User: The target is a bacterial protein, the putative PIN family toxin component of a toxin-antitoxin system.

Target sequence: MKIVLDTNVLISSILIEGSITDIALTKAEKYHDILCSDKIYGELVKALMLPKFDKYISRYRRKKFMESFENRATFVKVEEVINACRDPKDNMFLELAVSAKADLIITGDKDLLELNPFRGTQIISPKEFIEQI

Starting minibinder sequence: QDDEDERREQKEELRRARAIVRRLKEFFEALRDDDDDDDDEDRRQIEQILRLIDLFEDMIDDYEEDPGDRDLYQIIMQIYEDIVERIAEFRQ

The two are predicted to dock like this:
């Protein structure tokens, strides 16, 4: 399946080995096609390298994660403009999903989950992904 | 106005989760300090739960210094779900 991951799922996955989000990311990497866009990757880098994470995850580990993710993800050019989210920063996940005809968006964000389904893309939680896919 | 309602709801949700987690922390700290013959796997699970609780509490403290960080709120709630899940699986 073609899968879009919310940046907060990705950040959460690094914080705790064996977490729900770590398991979800591992399953997506092993059995599915993880999608990304330049905009999402840029926002992920900015968010993950914020000083507030310094006491939780070393900068070295954050850098290694970003390099690994970039090598594993399929980058898609986004050609859609979507204004559906309460937080405009979240529109980029919908824009990628529609542009790539993604099967899934995986997120814990209630505002995104409430938009399920979005133009043929299912929007589910990390726990739902682990249990049902 | 809707944004203010969302922030208040998120703050209240975190306060409730923190109260639950504080009680869980006391329970698992007592279980860890008990010199009974817990096996190595039980001890590892208890320490993992307590480490998650410490992370949860630290991140809530960060959130309270900068309320309105929606990204941090979502990450904290994911950690909370992990704590609940690991406790549900403990000794099951």
């Amino acid at each position: 399946m073609k899968i879009v991951l919310d940046t907060n799922v990705l950040i959460s996955s690094i914080l705790i080995e064996g977490s729900i989000t770590d398991i979800a990311l591992t399953k997506a990497e092993k059995y599915h096609d993880i999608l990304c866009s330049d905009k999402i990757y840029g926002e992920l880098v900015k968010a993950l390298m914020l000083p507030k994470f310094d006491k939780y995850i070393s900068r070295y580990r954050r850098k290694k994660f970003m390099e690994s993710f970039e090598n594993r993800a399929t980058f898609v050019k986004v050609e859609e403009v979507i204004n559906a989210c309460r937080d405009p920063k979240d529109n980029m996940f919908l824009e990628l999903a529609v542009s790539a005809k993604a099967d899934l968006i995986i997120t814990g964000d209630k505002d995104l989950l409430e938009l399920n389904p979005f133009r043929g893309t299912q929007i589910i939680s990390p726990k739902e992904f682990i249990e049902q896919i | 106005q809707d944004d203010e309602d969302e922030r208040r709801e998120q703050k209240e949700e975190l306060r409730r989760a923190r109260a639950i987690v504080r009680r869980l922390k006391e329970f698992f700290e007592a279980l860890r300090d008990d010199d009974d013959d817990d096996d190595d796997e039980d001890r590892r699970q208890i320490e993992q739960i307590l480490r998650l609780i410490d992370l949860f509490e630290d991140m809530i403290d960060d959130y309270e210094e900068d309320p309105g960080d929606r990204d941090l709120y979502q990450i904290i709630m994911q950690i909370y779900e992990d704590i609940v899940e690991r406790i549900a699986e403990f000794r099951q």

Model: All structures and binding outcomes discussed here are computed predictions, not measurements.

User: Binder Ile75, in helix 3, rests against target Asn8, Ile11 and Phe53. Is I75L enhancing, neutral or detrimental for predicted affinity?

Model: Detrimental, so the starting design remains the running best. The mutant cannot be placed reliably on the target, leaving no new contacts to read. Both side chains are hydrophobic and equal in size, so isoleucine's branching near the backbone probably matters.

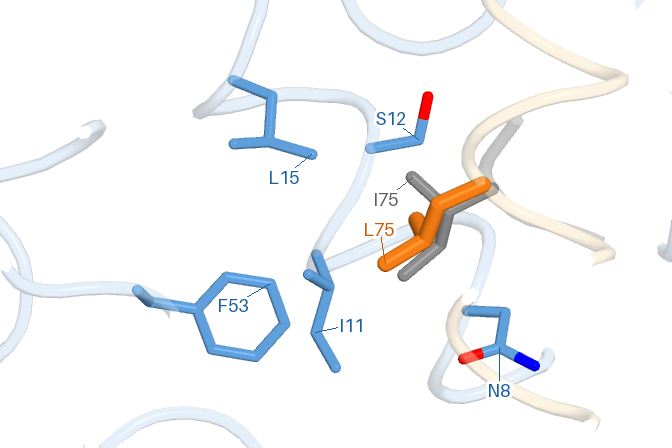
I75L is shown with the old side chain in gray, the new one in orange, and target Asn8, Ile11 and Phe53 in blue. Here and below, any dashes link polar atoms that lie close in one sampled model; some don't hold up in repeat predictions, and the text doesn't count them.

User: Binder Asp82, in helix 3, touches target Ser19 and Ile20 and hydrogen-bonds to the Ile20 backbone. Does D82M favour binding or disfavour it?

Model: It strongly disfavours predicted binding and is dropped. No dependable bound arrangement emerges. Methionine may be too long for this spot, where a target loop runs into a helix.

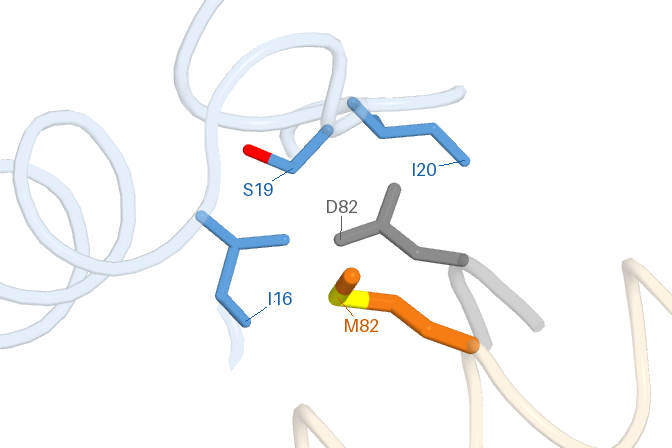
D82M is shown with target Ile16, Ser19 and Ile20.

User: Binder Gln48, in helix 2, has no lasting contact with the target. What is the expected affinity change for Q48I?

Model: None to speak of, and the swap is not kept. Isoleucine does not engage the target either, which likely explains the indifference, although binder Gln78 and Ile79 lose contact with target Thr21 and Ile16, respectively.

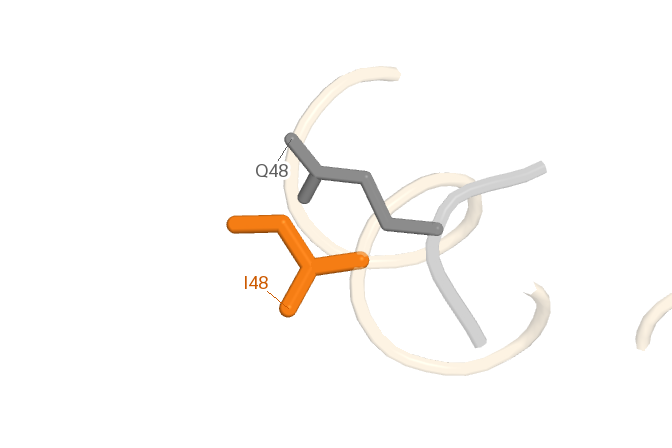
Q48I is shown with no target residue near enough to draw.

User: Binder Asp82 bonds to the backbone of target Ile20, and binder Arg86, a turn along, to that of Glu17 and Gly18. How would you classify D82S with R86F?

Model: Neutral for predicted affinity, so the starting design stays. Ser82 touches target Ile16 and Ser19, Phe86 lies against Gly18, and binder Gln78 gains a hydrogen bond to target Ser12. These contacts may offset the lost backbone bonds.

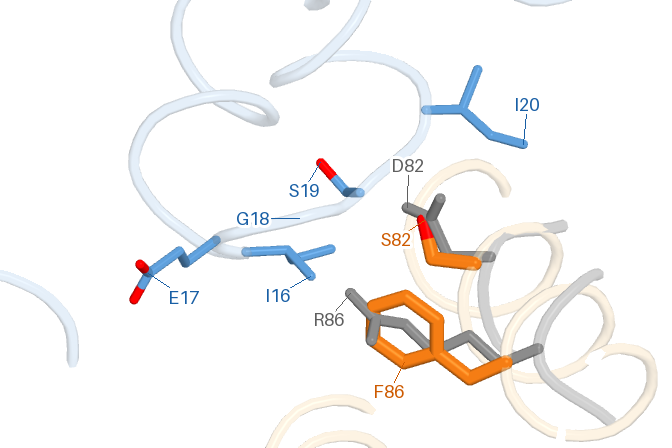
D82S and R86F are shown with target Ile16 through Ile20.

User: Binder Leu52, in helix 2, touches target Ile16, while binder Gln74, in helix 3, hydrogen-bonds to target Asn8 and Asp109. Does L52A with Q74N favour binding?

Model: It does in the prediction, and this mutant becomes the running best. Ala52 only grazes Ile16, and Asn74 leans on Asp109 without either hydrogen bond. Binder Leu55 gains contact with target Leu15, while binder Asp82 stops packing against Ile20. Shorter side chains may let the helices settle better, but neither swap can be credited alone.

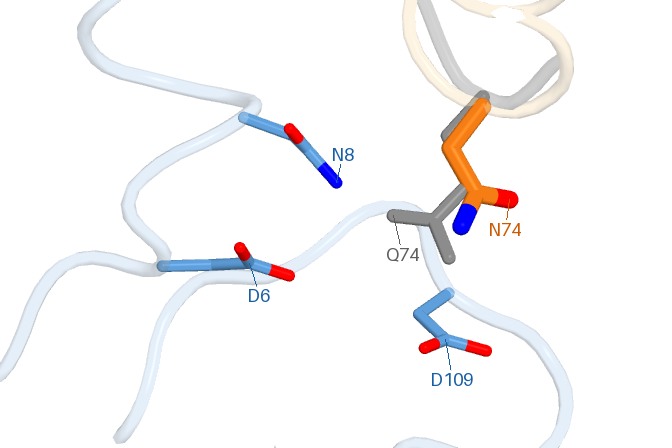
Q74N is shown with target Asp6, Asn8 and Asp109.

User: Binder Asp62, in helix 2, forms a salt bridge with target Lys55 and a hydrogen bond with Tyr56. Binder Asp69, in a loop, pairs with target Lys52. What affinity change is expected for D62L with D69G?

Model: A large decrease, so neither is kept. Leu62 touches Lys52, and Gly69 holds nothing steadily. Binder Asp58 takes over Lys55, but binder Met59 loses target Leu15, and binder Asp71 sits near the like charge of target Asp90. Removing two acids that face lysines is the likely cost, though their shares are unknown.

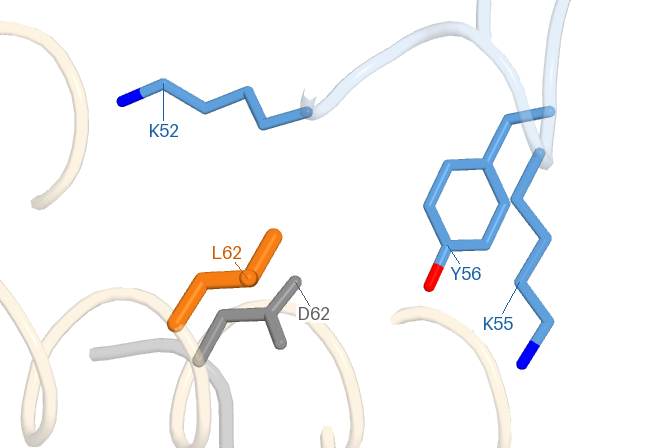
D62L is shown with target Lys52, Lys55 and Tyr56.

User: Binder Glu6, in helix 1, forms a salt bridge with target Arg86 but lies near the negative Asp111. Is E6R enhancing, neutral or detrimental?

Model: Enhancing, as modelled, and it joins the running best. Arg6 pairs with Asp111 and still rests against target Arg86, despite their shared charge. A positive residue may suit this patch because target Asp87 is also nearby.

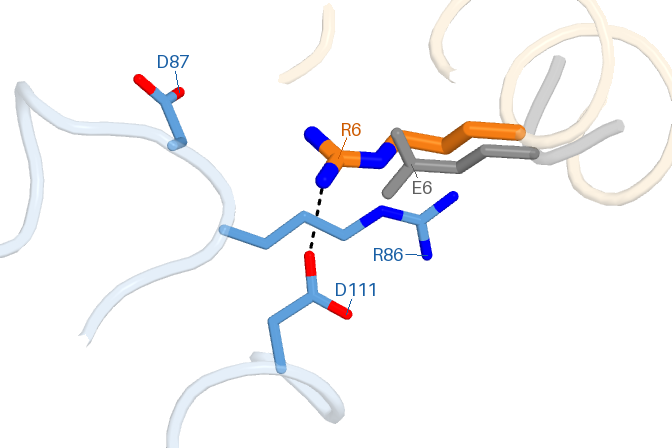
E6R is shown with target Arg86, Asp87 and Asp111.

User: Binder Ile75 still contacts target Asn8, Ile11 and Phe53. In this running best, does I75L favour binding or disfavour it?

Model: It strongly disfavours predicted binding, so isoleucine stays. Leu75 touches target Ile11, Ser12, Leu15 and Phe53, but leaves Asn8. On helix 2, binder Asp62 loses its bonds to Lys55 and Tyr56, and binder Asp58 its backbone hydrogen bond with Tyr56. The altered shape seems to disturb how the neighbouring helix sits.

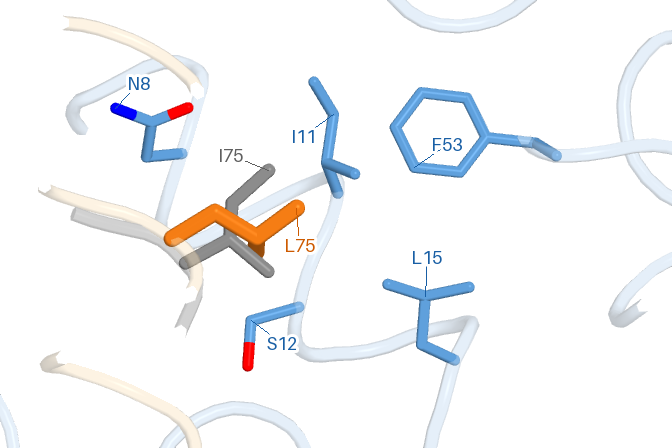
I75L is shown with target Asn8, Ile11, Ser12, Leu15 and Phe53.

User: Binder Gln78, in helix 3, lies against target Thr21. What is the expected affinity change for Q78K?

Model: A large decrease, and the swap is discarded. The complex is too uncertain to show new contacts. With target Val9 and Pro126 nearby, lysine may be burying a charge that has no partner.

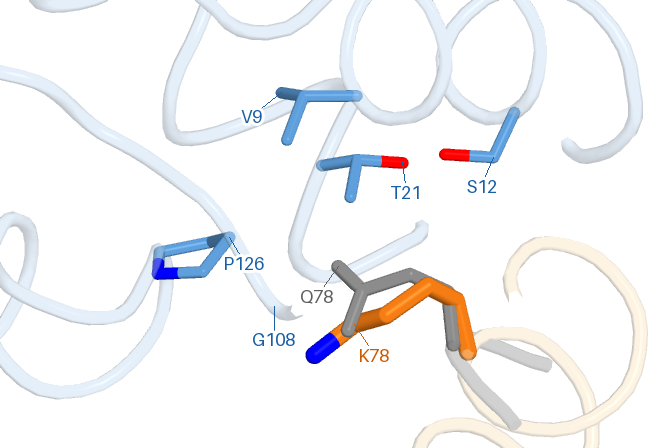
Q78K is shown with target Val9, Ser12, Thr21 and Pro126.

User: Binder Arg6 touches target Arg86 and pairs with Asp111. How would you classify R6D?

Model: Detrimental to predicted affinity, so Arg6 stays. Asp6 forms a salt bridge with target Arg86 but gives up the packing against it and the link to Asp111. Both acids fare worse than arginine here, suggesting that pairing with target Arg86 matters less than suiting the acidic surroundings.

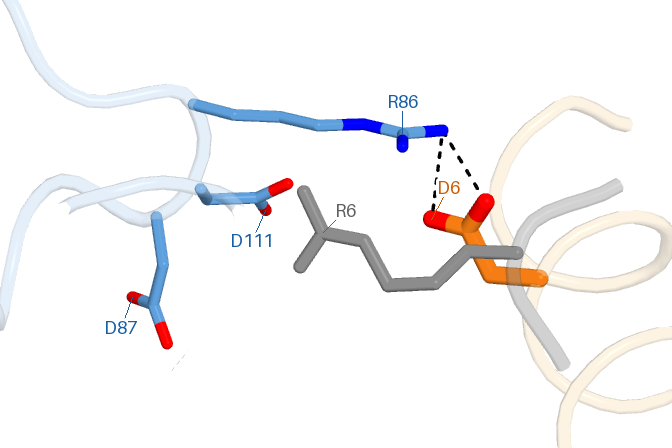
R6D is shown with target Arg86, Asp87 and Asp111.

User: Binder Gln78 touches target Thr21, and binder Asp82 meets Ser19 and the Ile20 backbone. Does Q78L with D82W favour binding?

Model: It disfavours it in the prediction, and the pair is set aside. Leu78 reaches target Val9, Ser12, Thr21 and Pro126. Trp82 spreads over target Ile16, Gly18, Ser19 and Ile20, bonding to the Gly18 backbone, while binder Arg86 loses its bond to Glu17. Tryptophan may crowd the loop, but this mutant alone cannot separate the swaps.

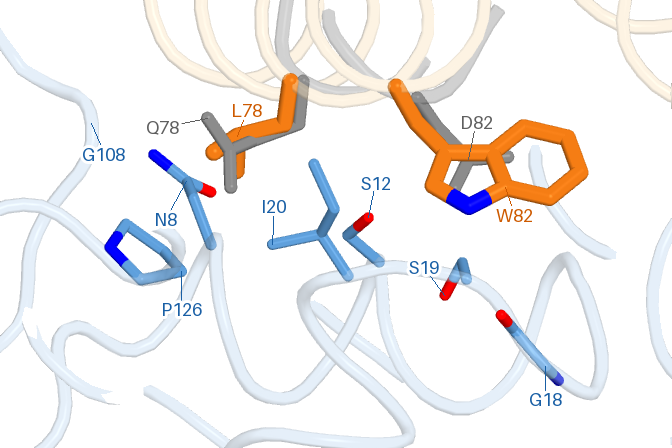
Q78L and D82W are shown with target Ser12, Gly18, Ser19, Ile20 and Pro126.

User: What affinity change is expected for Q78L alone, replacing the glutamine beside target Thr21?

Model: An increase, making this the running best. Leu78 again nestles among target Val9, Ser12, Thr21 and Pro126, probably filling a partly hydrophobic hollow. The gain comes even though binder Arg6 and Arg70 lose salt bridges to target Asp111. It also points to D82W as the harmful swap in the previous pair, despite tryptophan's extra contacts.

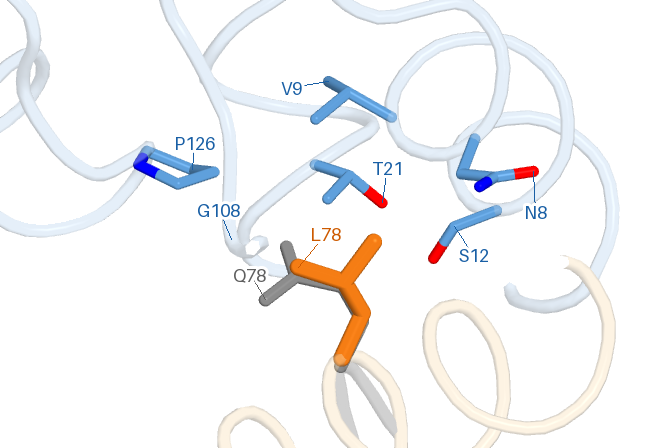
Q78L is shown with target Val9, Ser12, Thr21 and Pro126.

User: Binder Arg70, in helix 3, lies against target Asp87 in a salt bridge. Is R70K enhancing, neutral or detrimental?

Model: Neutral, as modelled, so arginine stays. Lys70 keeps Asp87 and adds salt bridges to target Asp90 and Asp109. The contacts do not explain why these bring no gain.

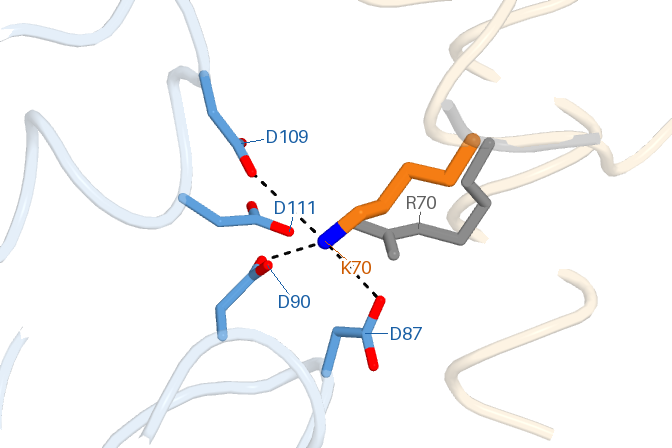
R70K is shown with target Asp87, Asp90, Asp109 and Asp111.

User: Does R70F, replacing that same partner of target Asp87, favour binding or disfavour it?

Model: Neither, it seems from the prediction, and the running best is unchanged. Phe70 only brushes Asp87, while binder Arg6 picks up salt bridges to target Asp87 and Asp111. One arginine may be covering for the other.

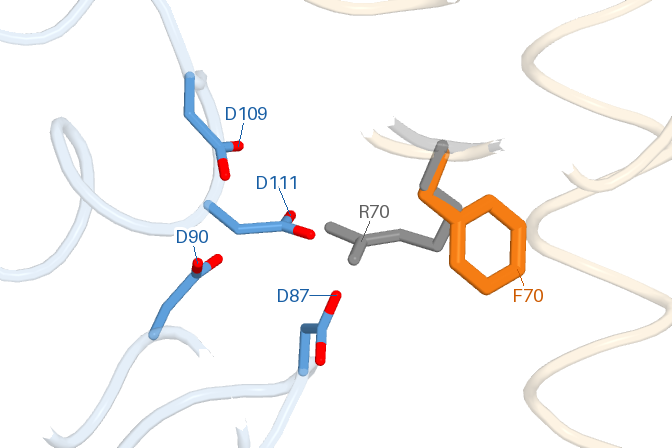
R70F is shown with target Asp87, Asp90, Asp109 and Asp111.

User: Binder Asp71, in helix 3, hydrogen-bonds to target Asn8 and pairs with Lys89. Binder Leu78 contacts target Val9, Ser12, Thr21 and Pro126. What affinity change is expected for D71E with L78A?

Model: A large decrease, so both are dropped. Glu71 loses those bonds and merely skims target Asn8, Ile11, Ala47 and Lys52, while Ala78 scarcely reaches Ser12. Binder Arg70 regains target Asp111. The emptied hollow and the longer acid could both contribute to the loss.

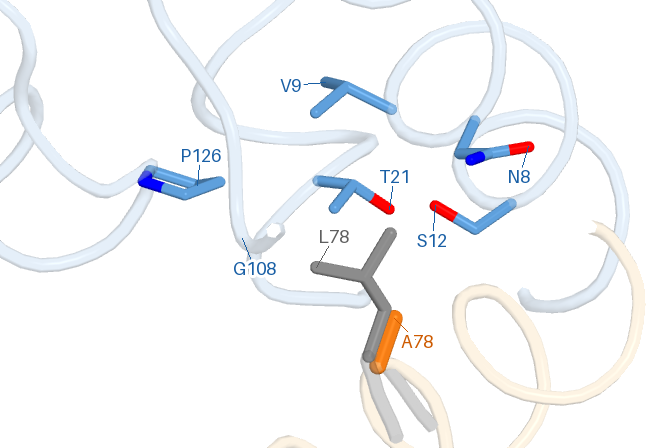
L78A is shown with target Val9, Ser12, Thr21 and Pro126.

User: Binder Glu9, in helix 1, pairs with target Arg86, and binder Leu78 fills that same hollow. How would you classify E9W with L78A?

Model: Strongly detrimental to predicted affinity, and neither is kept. Trp9 finds no lasting partner, Ala78 again just grazes Ser12, and binder Arg70 shifts its packing from target Asp87 to Asp111. Both mutants containing L78A fare badly, which suggests leucine's bulk matters, though neither isolates it.

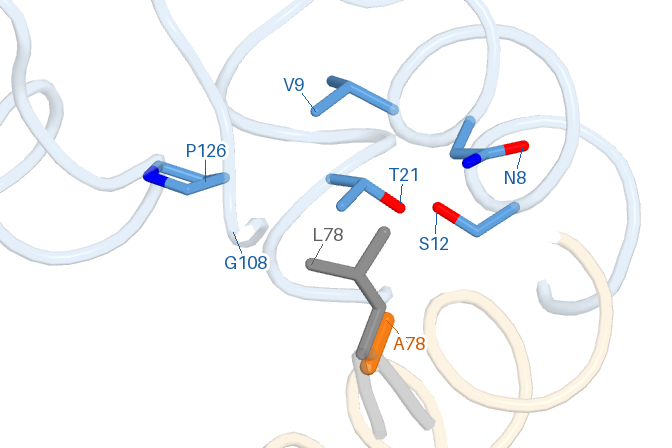
L78A is shown with target Asn8, Val9, Ser12, Thr21 and Pro126.

User: Which design is best overall, and what does this target want from a binder?

Model: The best carries E6R, L52A, Q74N and Q78L. It is predicted to bind far better than the start, with a confidently modelled interface.

Final sequence: QDDEDRRREQKEELRRARAIVRRLKEFFEALRDDDDDDDDEDRRQIEQILRAIDLFEDMIDDYEEDPGDRDLYNIIMLIYEDIVERIAEFRQ

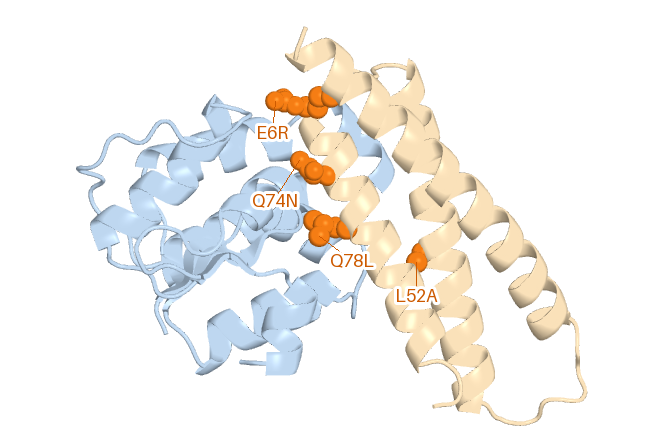
The whole final complex is shown with the target in pale blue, the binder in pale orange and the changed side chains as orange spheres.

The predictions favour a closely fitted hydrophobic centre on binder helix 3: isoleucine at 75 against target Asn8, Ile11 and Phe53, and leucine at 78 among Val9, Ser12, Thr21 and Pro126. Binder Leu55 and Met59 extend this surface over target Leu15 and Tyr56, though no swap tests them.

Around that centre, they favour keeping aspartates at binder 62, 69 and 71, facing target Lys55, Lys52 and Lys89, and the smaller Ala52 and Asn74 together, all on evidence from paired swaps. Binder position 6 does better with arginine than with an acid. Position 82 appears to need a small polar residue beside the target loop, while 48 and 70 tolerate the changes tried.

They argue against leucine at 75, lysine and probably alanine at 78, methionine or tryptophan at 82, and removing the acids at 62 and 69 together. Extra contacts alone do not reliably improve predicted binding, as side-chain shape and charge must also suit the site.